# Mutating an antibody Fv against phage tail assembly chaperone G

The target was tail assembly chaperone G, a phage protein from Bacillaceae. The site spanned a helix rich in glutamates, the loop following it, and a second helix near the C-terminus.

Target sequence: MQLTLKKLVGDDLQEVVYQPPFVSARHHRKLLEFESEIDYSDMGLEETDKLVNFVCDVYGNQFNVDDFYDGIASHELVNTITSVFYFVRTGQAPTVNKEGNDQGKS

Starting Fv: VH: QVQLVQSGAEVKKPGESVKVSCKASGYTLTLIIIHWVRQAPGQGLEWMGWIQLLLGIIQYNEKFKGRVTITADKSTSTAYMELSSLRSEDTAVYYCARSHKLSLYWGQGTTVTVSS VL: DIQMTQSPSSLSASVGDRVTITCKASQNIDKYVAWYQQKPGKAPKLLISSANKLQSGVPSRFSGSGSGTDFTLTISSLQPEDFATYFCQQFYSYSLTFGQGTKVEIK

Predicted starting complex, target first:
């Protein structure tokens, strides 16, 4: 499960690629706790920060919350969190079936 | 808060396909997961798979893999379940249900009748 | 897959009776069980989440208990409108499984 963050190195904006070192049963348990408690249809800043902290933990804290928020495109935030959750649940990177593919619709 | 409205009843012949829609309406739907569950007459509930509406991330029950296709259209907040090569045993009520705090909130159901 | 075994498969009871329905998981699922009521011709309705959390709008005569592998739904004083089939469902795994259902008949 590859995660790419943009990071300033000197004056250059570079891409740094991360892999989760080891997804544990503790990660799975923590995810169940979030899913039992958080209303994902009505999330504020505190809830989002909890989910981002969890993403950092899954990646062995190779980056912190600030690195994540500064390095992820704003439109990729929810997608990235969702993909990490899927990876923790299944051990696999997500596969996407899209509605609206011309070959699949016509 | 989030409501699920399914498409109307279908009558099909063996060998045909059916596509059931499930429109999610309400407030923010970004992380909503839609499950598909069916119930044959007088039978229990059988999970078919789920899709995450925003990204279309999916998981199928292996029993149905190869005959079922679950998709989503995020512009309309609608999930779809298509079941192909229908048999009389596929006669059932097909439900969509959203997950919320590790439980399910159900749509009204769609009756699919497969008869010659 | 996590198997959910419900007991009994059916029961008959009188108005005012205490009704107990049990559900057993094939492995430890912590508290991650939900209970649903289904009336004839209707979609299932959520009663209890996370083993013991009563849903808003559900009468207080319904309660849930248990953890690990053994779970119970209790109706403290059965009412005529409680005629229905009741299902447990595990959410520990995202490959969902349901108990086979318990049909409650009112005399």

Every structure and outcome here was computed, with nothing measured at the bench. H: and L: mark the antibody's heavy and light chains, and unprefixed residues belong to the target. Numbering is sequential along each chain, not Kabat or IMGT. Each design was built on, and compared with, the best so far, called the parent.

## CDR-H3 and the surrounding loops

The first design combined H:Lys101Arg with L:Tyr94Phe and came out behind in the prediction. H:Lys101 had lain along Ser36 to Asp39, an acidic stretch suited to a positive charge, while L:Tyr94 had hydrogen-bonded to Glu35. The mutant gave no reliable model of the complex, so neither change could be singled out.

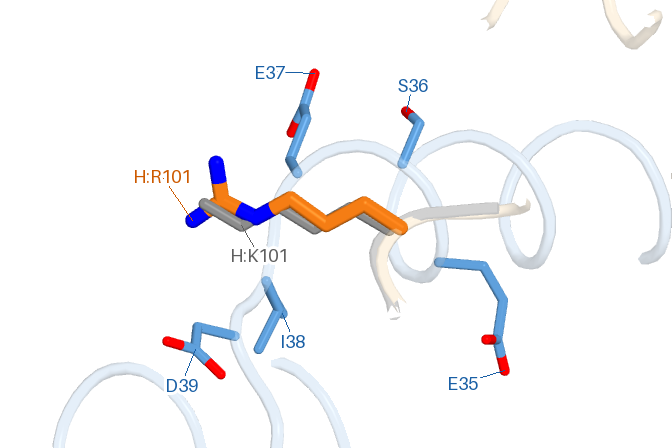
H:Lys101Arg beside Glu35 to Asp39, with the old side chain gray, the new one orange and target residues blue. The close-ups each come from a single predicted structure, whose polar contacts are dashed; only those that persist from model to model count as bonds in the text.

H:Leu31Phe with H:Ile57Ala was computed to be favorable, and this design became the parent. H:Leu31 had touched Tyr40 and Val78, and the phenylalanine also reached Met43, Ile81 and Thr82. H:Ala57 kept Tyr86 but let go of Pro94, which H:Leu55 picked up as the pose shifted, and the H:Ile58 backbone gained a hydrogen bond to Tyr86. Better filling of a hydrophobic patch by the ring was plausible, though either mutation could have contributed.

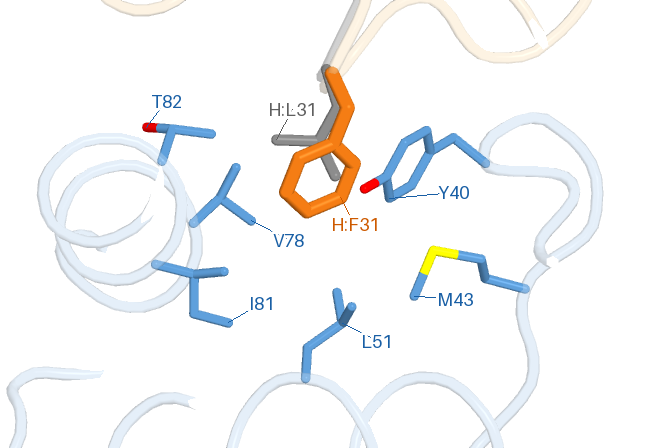
H:Leu31Phe among Tyr40, Met43, Leu51, Val78, Ile81 and Thr82.

Pairing H:Leu55Val with H:Leu102Val was predicted to weaken binding greatly. H:Leu55 had rested on Asn79, Thr82, Ser83 and Pro94, and H:Leu102 on Leu32, Glu35 and Ser36. Valine is shorter and branches closer to the backbone, so it may have fallen short at either spot, but no dependable pose emerged to check.

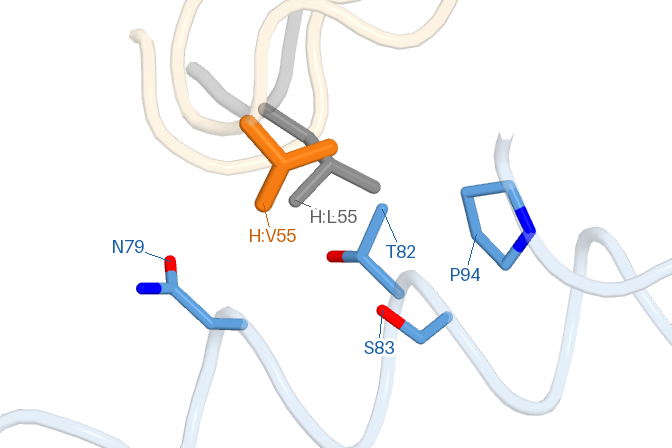
H:Leu55Val with Asn79, Thr82, Ser83 and Pro94.

For H:Leu102Phe alone, the predicted effect was strongly negative. The Fv again could not be placed with confidence. The space leucine had occupied against Leu32, Glu35 and Ser36 probably could not take a broad, rigid ring, however hydrophobic.

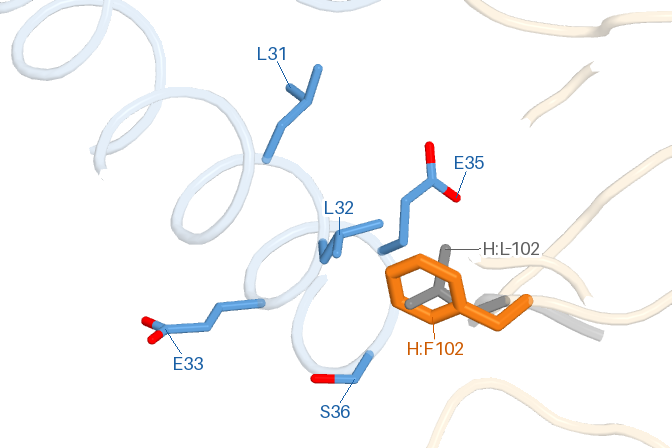
H:Leu102Phe against Leu32, Glu33, Glu35 and Ser36.

## The light-chain edge and the heavy-chain loops

L:Asp30Gly together with L:Tyr92Ser was computed to be unfavorable. Glycine gave up a salt bridge to Arg29. Serine kept the backbone hydrogen bond to His28 but lost the ring's packing against His28 and Leu32, and the pose moved. Either loss might have mattered.

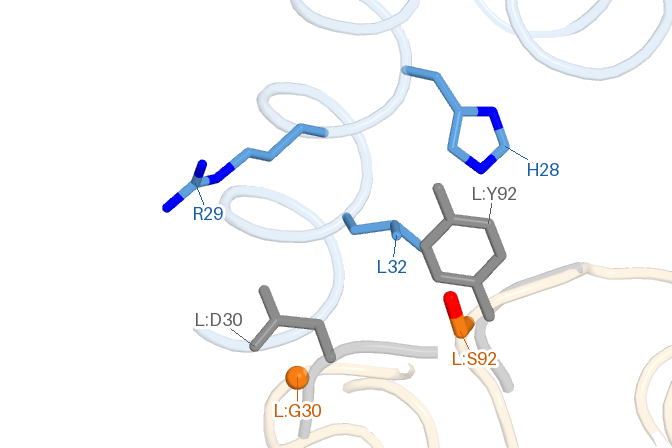
L:Tyr92Ser and L:Asp30Gly near His28, Arg29 and Leu32.

The design carrying H:Phe31Met and H:Leu55Phe came out behind in the prediction. Methionine held Tyr40 and Ile81 and found Phe85, but lost Met43, Val78 and Thr82, while H:Phe55 traded Ser83 for Val96. The Fv shifted, breaking contacts as distant as the L:Tyr92 bond to His28. Both swaps were hydrophobic, which suggested that shape mattered too.

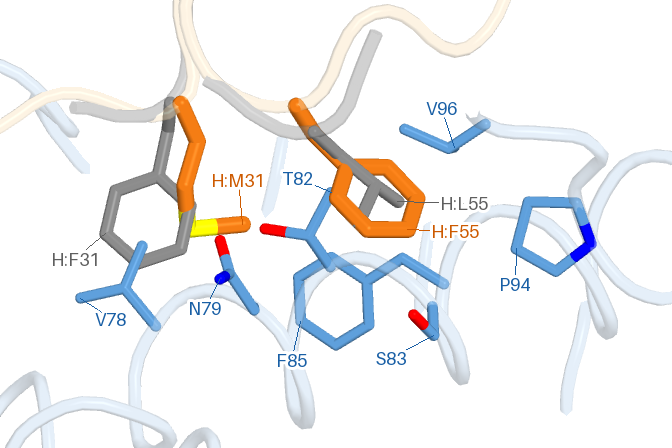
H:Phe31Met and H:Leu55Phe with Val78, Thr82, Phe85, Pro94 and Val96.

H:Lys101Arg on its own was predicted to weaken binding. Lysine had contacted Ser36 and Asp39 in this parent. Arginine kept Ser36 and made a backbone-to-backbone hydrogen bond with Glu35, but left Asp39. Since the charge was unchanged, lysine's slimmer tip probably fitted the acidic stretch better than a flat guanidinium group.

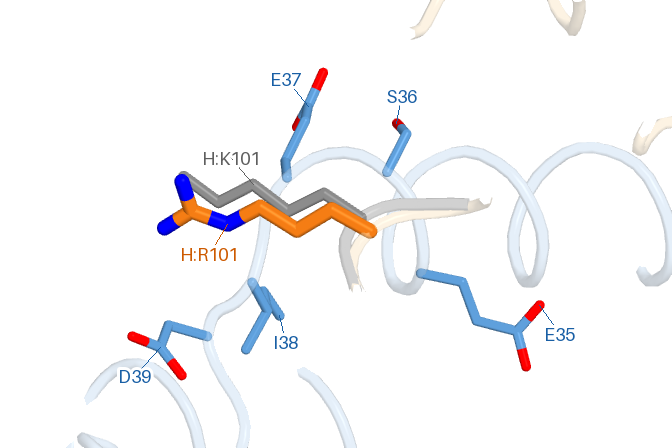
H:Lys101Arg alongside Glu35, Ser36, Glu37, Ile38 and Asp39.

H:Ile58Thr plus L:Tyr32Phe came out far ahead in the prediction, and both were carried forward. Their own contacts stayed the same: H:Thr58 bonded to Tyr86 through its backbone, and L:Phe32 lay against Leu32. Elsewhere, H:Ile33 gained Arg89, and H:Trp50 gained Arg89 and Thr90. The heavy chain may have settled closer to the end of that helix, but the contacts did not reveal which mutation was responsible.

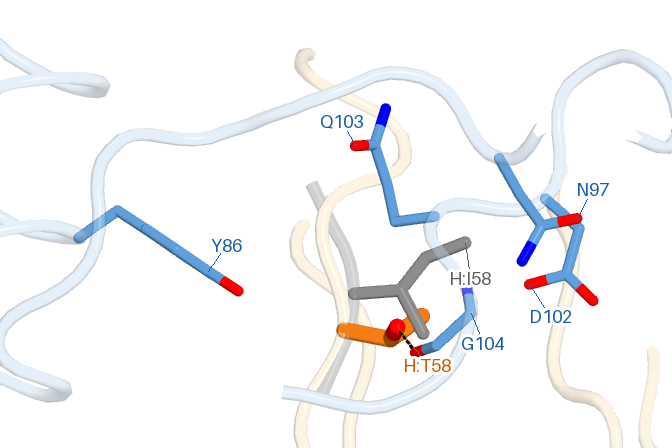
H:Ile58Thr with Tyr86, Asn97 and Asp102 to Gly104.

H:Gln52Pro with H:Thr58Ala was computed to be about neutral, so the parent stayed. Proline touched Tyr86 where glutamine had touched Thr82. H:Ala58 only grazed Tyr86, but the H:Ala57 backbone and H:Gln59 formed hydrogen bonds to it, perhaps compensating for the one lost.

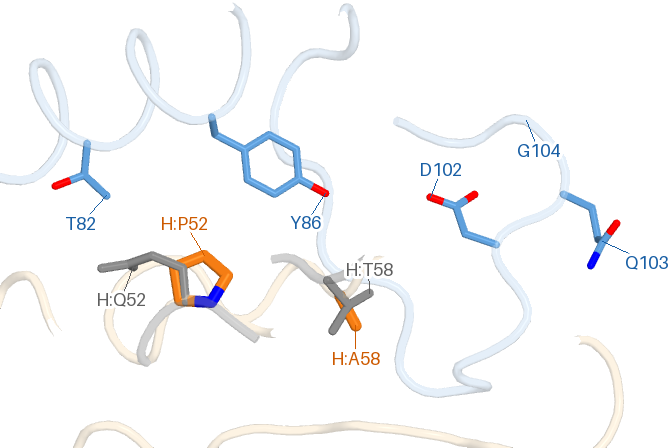
H:Thr58Ala and H:Gln52Pro near Thr82, Tyr86 and Asp102 to Gly104.

## The light chain along the acidic helix

L:Tyr92Phe had no appreciable predicted effect and was not kept. The ring still met His28 and Leu32, and the backbone still bonded to His28. None of this involved the hydroxyl, which therefore looked dispensable.

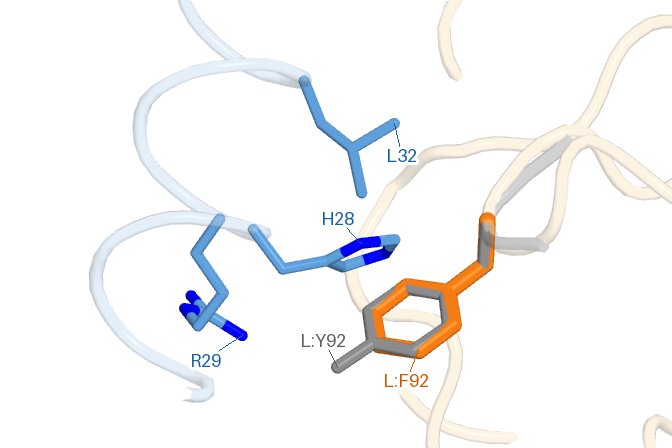
L:Tyr92Phe beside His28, Arg29 and Leu32.

Combining L:Lys53Arg with L:Tyr92Gly came out level in the prediction, leaving the parent in place. Glycine hardly reached His28 or Leu32, and L:Lys31 lost its salt bridge to Glu33. Arginine preserved the salt bridge to Glu37 and added a hydrogen bond to the Ser36 backbone, while L:Phe32 spread onto Glu33 and Ser36. Gains may have offset losses, or the L:Tyr92 ring may have contributed little.

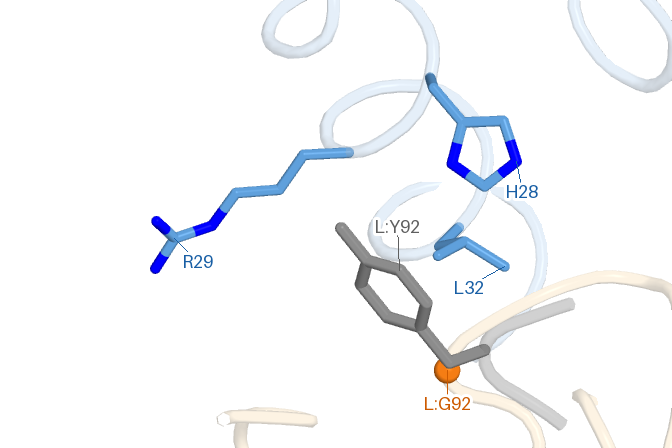
L:Tyr92Gly with His28, Arg29 and Leu32.

## CDR-H2 and the contacts around Glu35

H:Leu54Asn was predicted to strengthen binding and gave the new parent. Leucine had leaned on Val78 and Asn79, whereas asparagine hydrogen-bonded to Asn79 and Thr82. An amide can both donate and accept hydrogen bonds, so it probably matched this polar part of the helix better. Nearby, H:Gln52 gained a hydrogen bond to Arg89, although H:Ile33 lost touch with that residue.

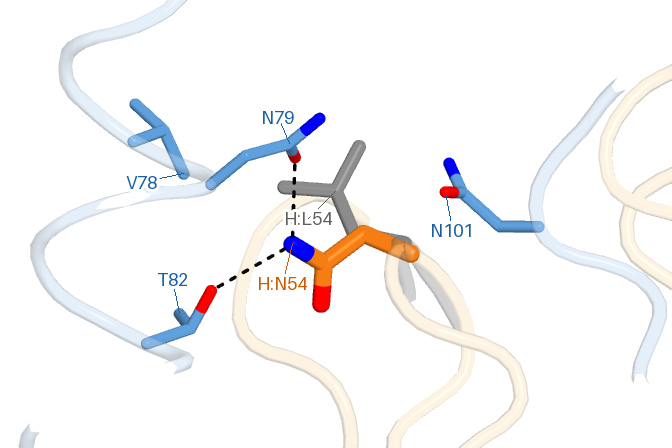
H:Leu54Asn facing Val78, Asn79 and Thr82.

The predicted effect of H:Gln52Pro with L:Tyr94Phe was negative. Proline still touched Thr82 but lacked glutamine's hydrogen bond to Arg89. Phenylalanine still lay against Arg89 but had no hydroxyl for Glu35. Losing these polar links was one possible cause, and proline's constraint on the loop was another.

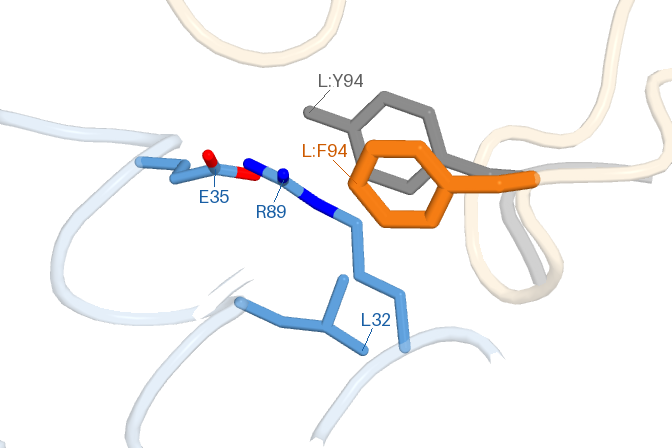
L:Tyr94Phe near Leu32, Glu35 and Arg89.

H:Leu102Arg was computed to be highly unfavorable. Arginine retained Leu32, Glu35 and Ser36 and even added a salt bridge to Glu35, while H:Lys101 lost Glu37, so the contacts hardly explained the size of the drop. Burying a bulky charged group may have cost more than the bridge returned. With the valine and phenylalanine designs, this pointed to a spot closely fitted to leucine.

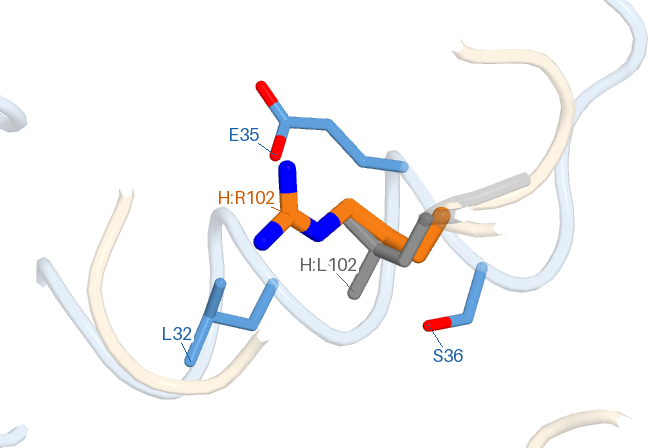
H:Leu102Arg against Leu32, Glu35 and Ser36.

## CDR-H1 and the Tyr40 loop

H:Leu29Asp with H:Thr30Pro left predicted binding about unchanged and was not adopted. H:Leu29 had made no lasting contact, but aspartate reached Tyr40, and proline added Tyr40 to threonine's contact with Val78. The pose shifted, and the hydrogen bonds from H:Gln52 and H:Asn54 disappeared. Gains in CDR-H1 seemed to be paid for in CDR-H2.

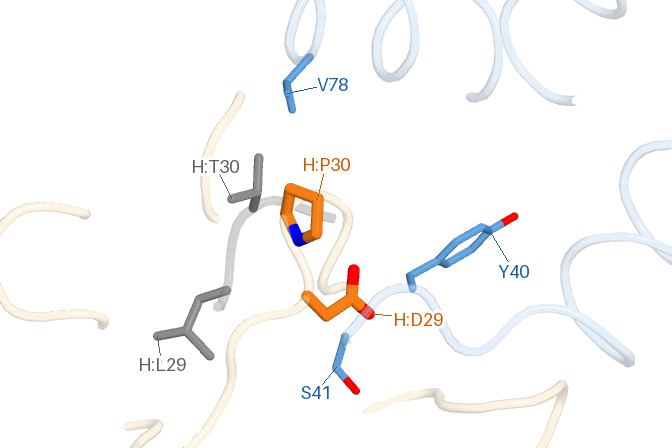
H:Thr30Pro and H:Leu29Asp with Tyr40, Ser41 and Val78.

Alone, H:Leu29Asp was computed to be roughly neutral, and the parent was retained. Aspartate touched Tyr40 and Ser41, and the CDR-H2 bonds survived. It formed no hydrogen bond or salt bridge to the target, so the added contact was apparently worth little.

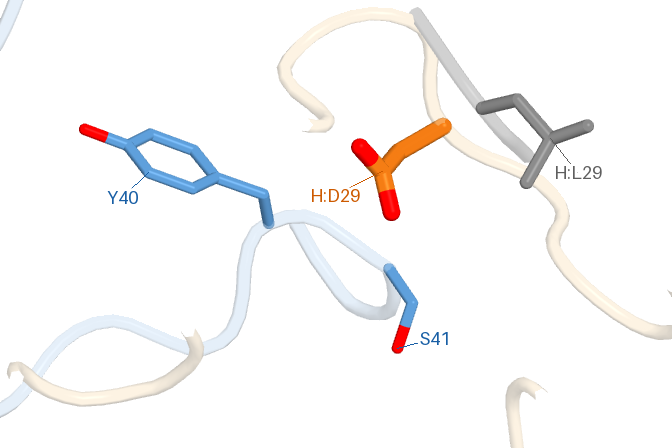
H:Leu29Asp next to Tyr40 and Ser41.

H:Leu29Asp with L:Tyr94Phe came out even with the parent in the prediction. Aspartate again met Tyr40 and Ser41, and phenylalanine stayed on Arg89. The hydrogen bond to Glu35 was lost, as was that from H:Gln52 to Arg89. Neither seemed essential here, which hinted that proline had played a part in the earlier H:Gln52Pro and L:Tyr94Phe result, although it had been tolerated with H:Thr58Ala in an older parent.

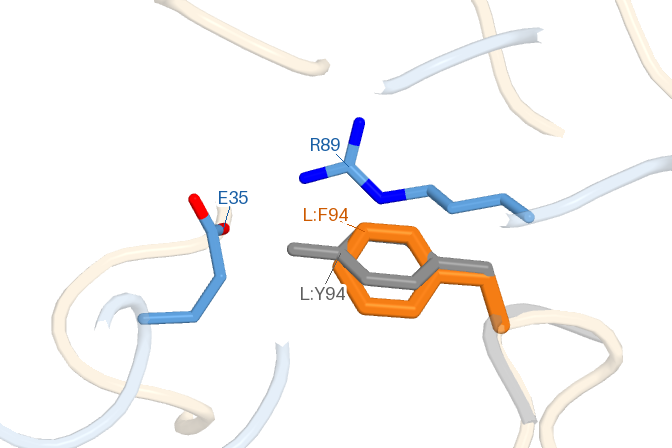
L:Tyr94Phe with Glu35 and Arg89.

## The whole interface

The best design carried H:Leu31Phe, H:Leu54Asn, H:Ile57Ala, H:Ile58Thr and L:Tyr32Phe. It came out far ahead of the starting Fv in the prediction, with a confidently modelled interface.

Its sequence: VH: QVQLVQSGAEVKKPGESVKVSCKASGYTLTFIIIHWVRQAPGQGLEWMGWIQLNLGATQYNEKFKGRVTITADKSTSTAYMELSSLRSEDTAVYYCARSHKLSLYWGQGTTVTVSS VL: DIQMTQSPSSLSASVGDRVTITCKASQNIDKFVAWYQQKPGKAPKLLISSANKLQSGVPSRFSGSGSGTDFTLTISSLQPEDFATYFCQQFYSYSLTFGQGTKVEIK

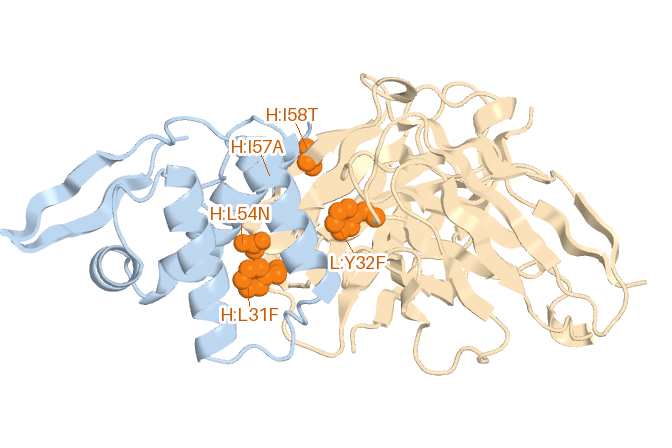
The final complex, with the target pale blue, the Fv pale orange and side chains that differ from the start as orange spheres.

Along the acidic helix, the predictions favored H:Leu102 against Leu32, Glu35 and Ser36, with H:Lys101 reaching toward Asp39. L:Phe32 also covered Leu32, while L:Asp30, L:Lys31 and L:Lys53 supplied opposite charges for Arg29, Glu33 and Glu37, respectively.

On the other helix, they favored the aromatic H:Phe31 between Val78 and the loop's Tyr40, and the small amide of H:Asn54 at Asn79 and Thr82. H:Leu55 reached Pro94, and H:Trp50, H:Ala57 and the H:Thr58 backbone gathered around Tyr86. Of the retained mutations, only H:Leu54Asn was tested alone, so the others were supported only as pairs.

The predictions argued most strongly against a ring or a bulky charge in place of H:Leu102, and against shortening it together with H:Leu55. They also disfavored H:Lys101Arg and trimming L:Asp30 and L:Tyr92 together. Extra contacts from H:Asp29 brought no predicted gain, and even a new salt bridge did not make up for losing H:Leu102.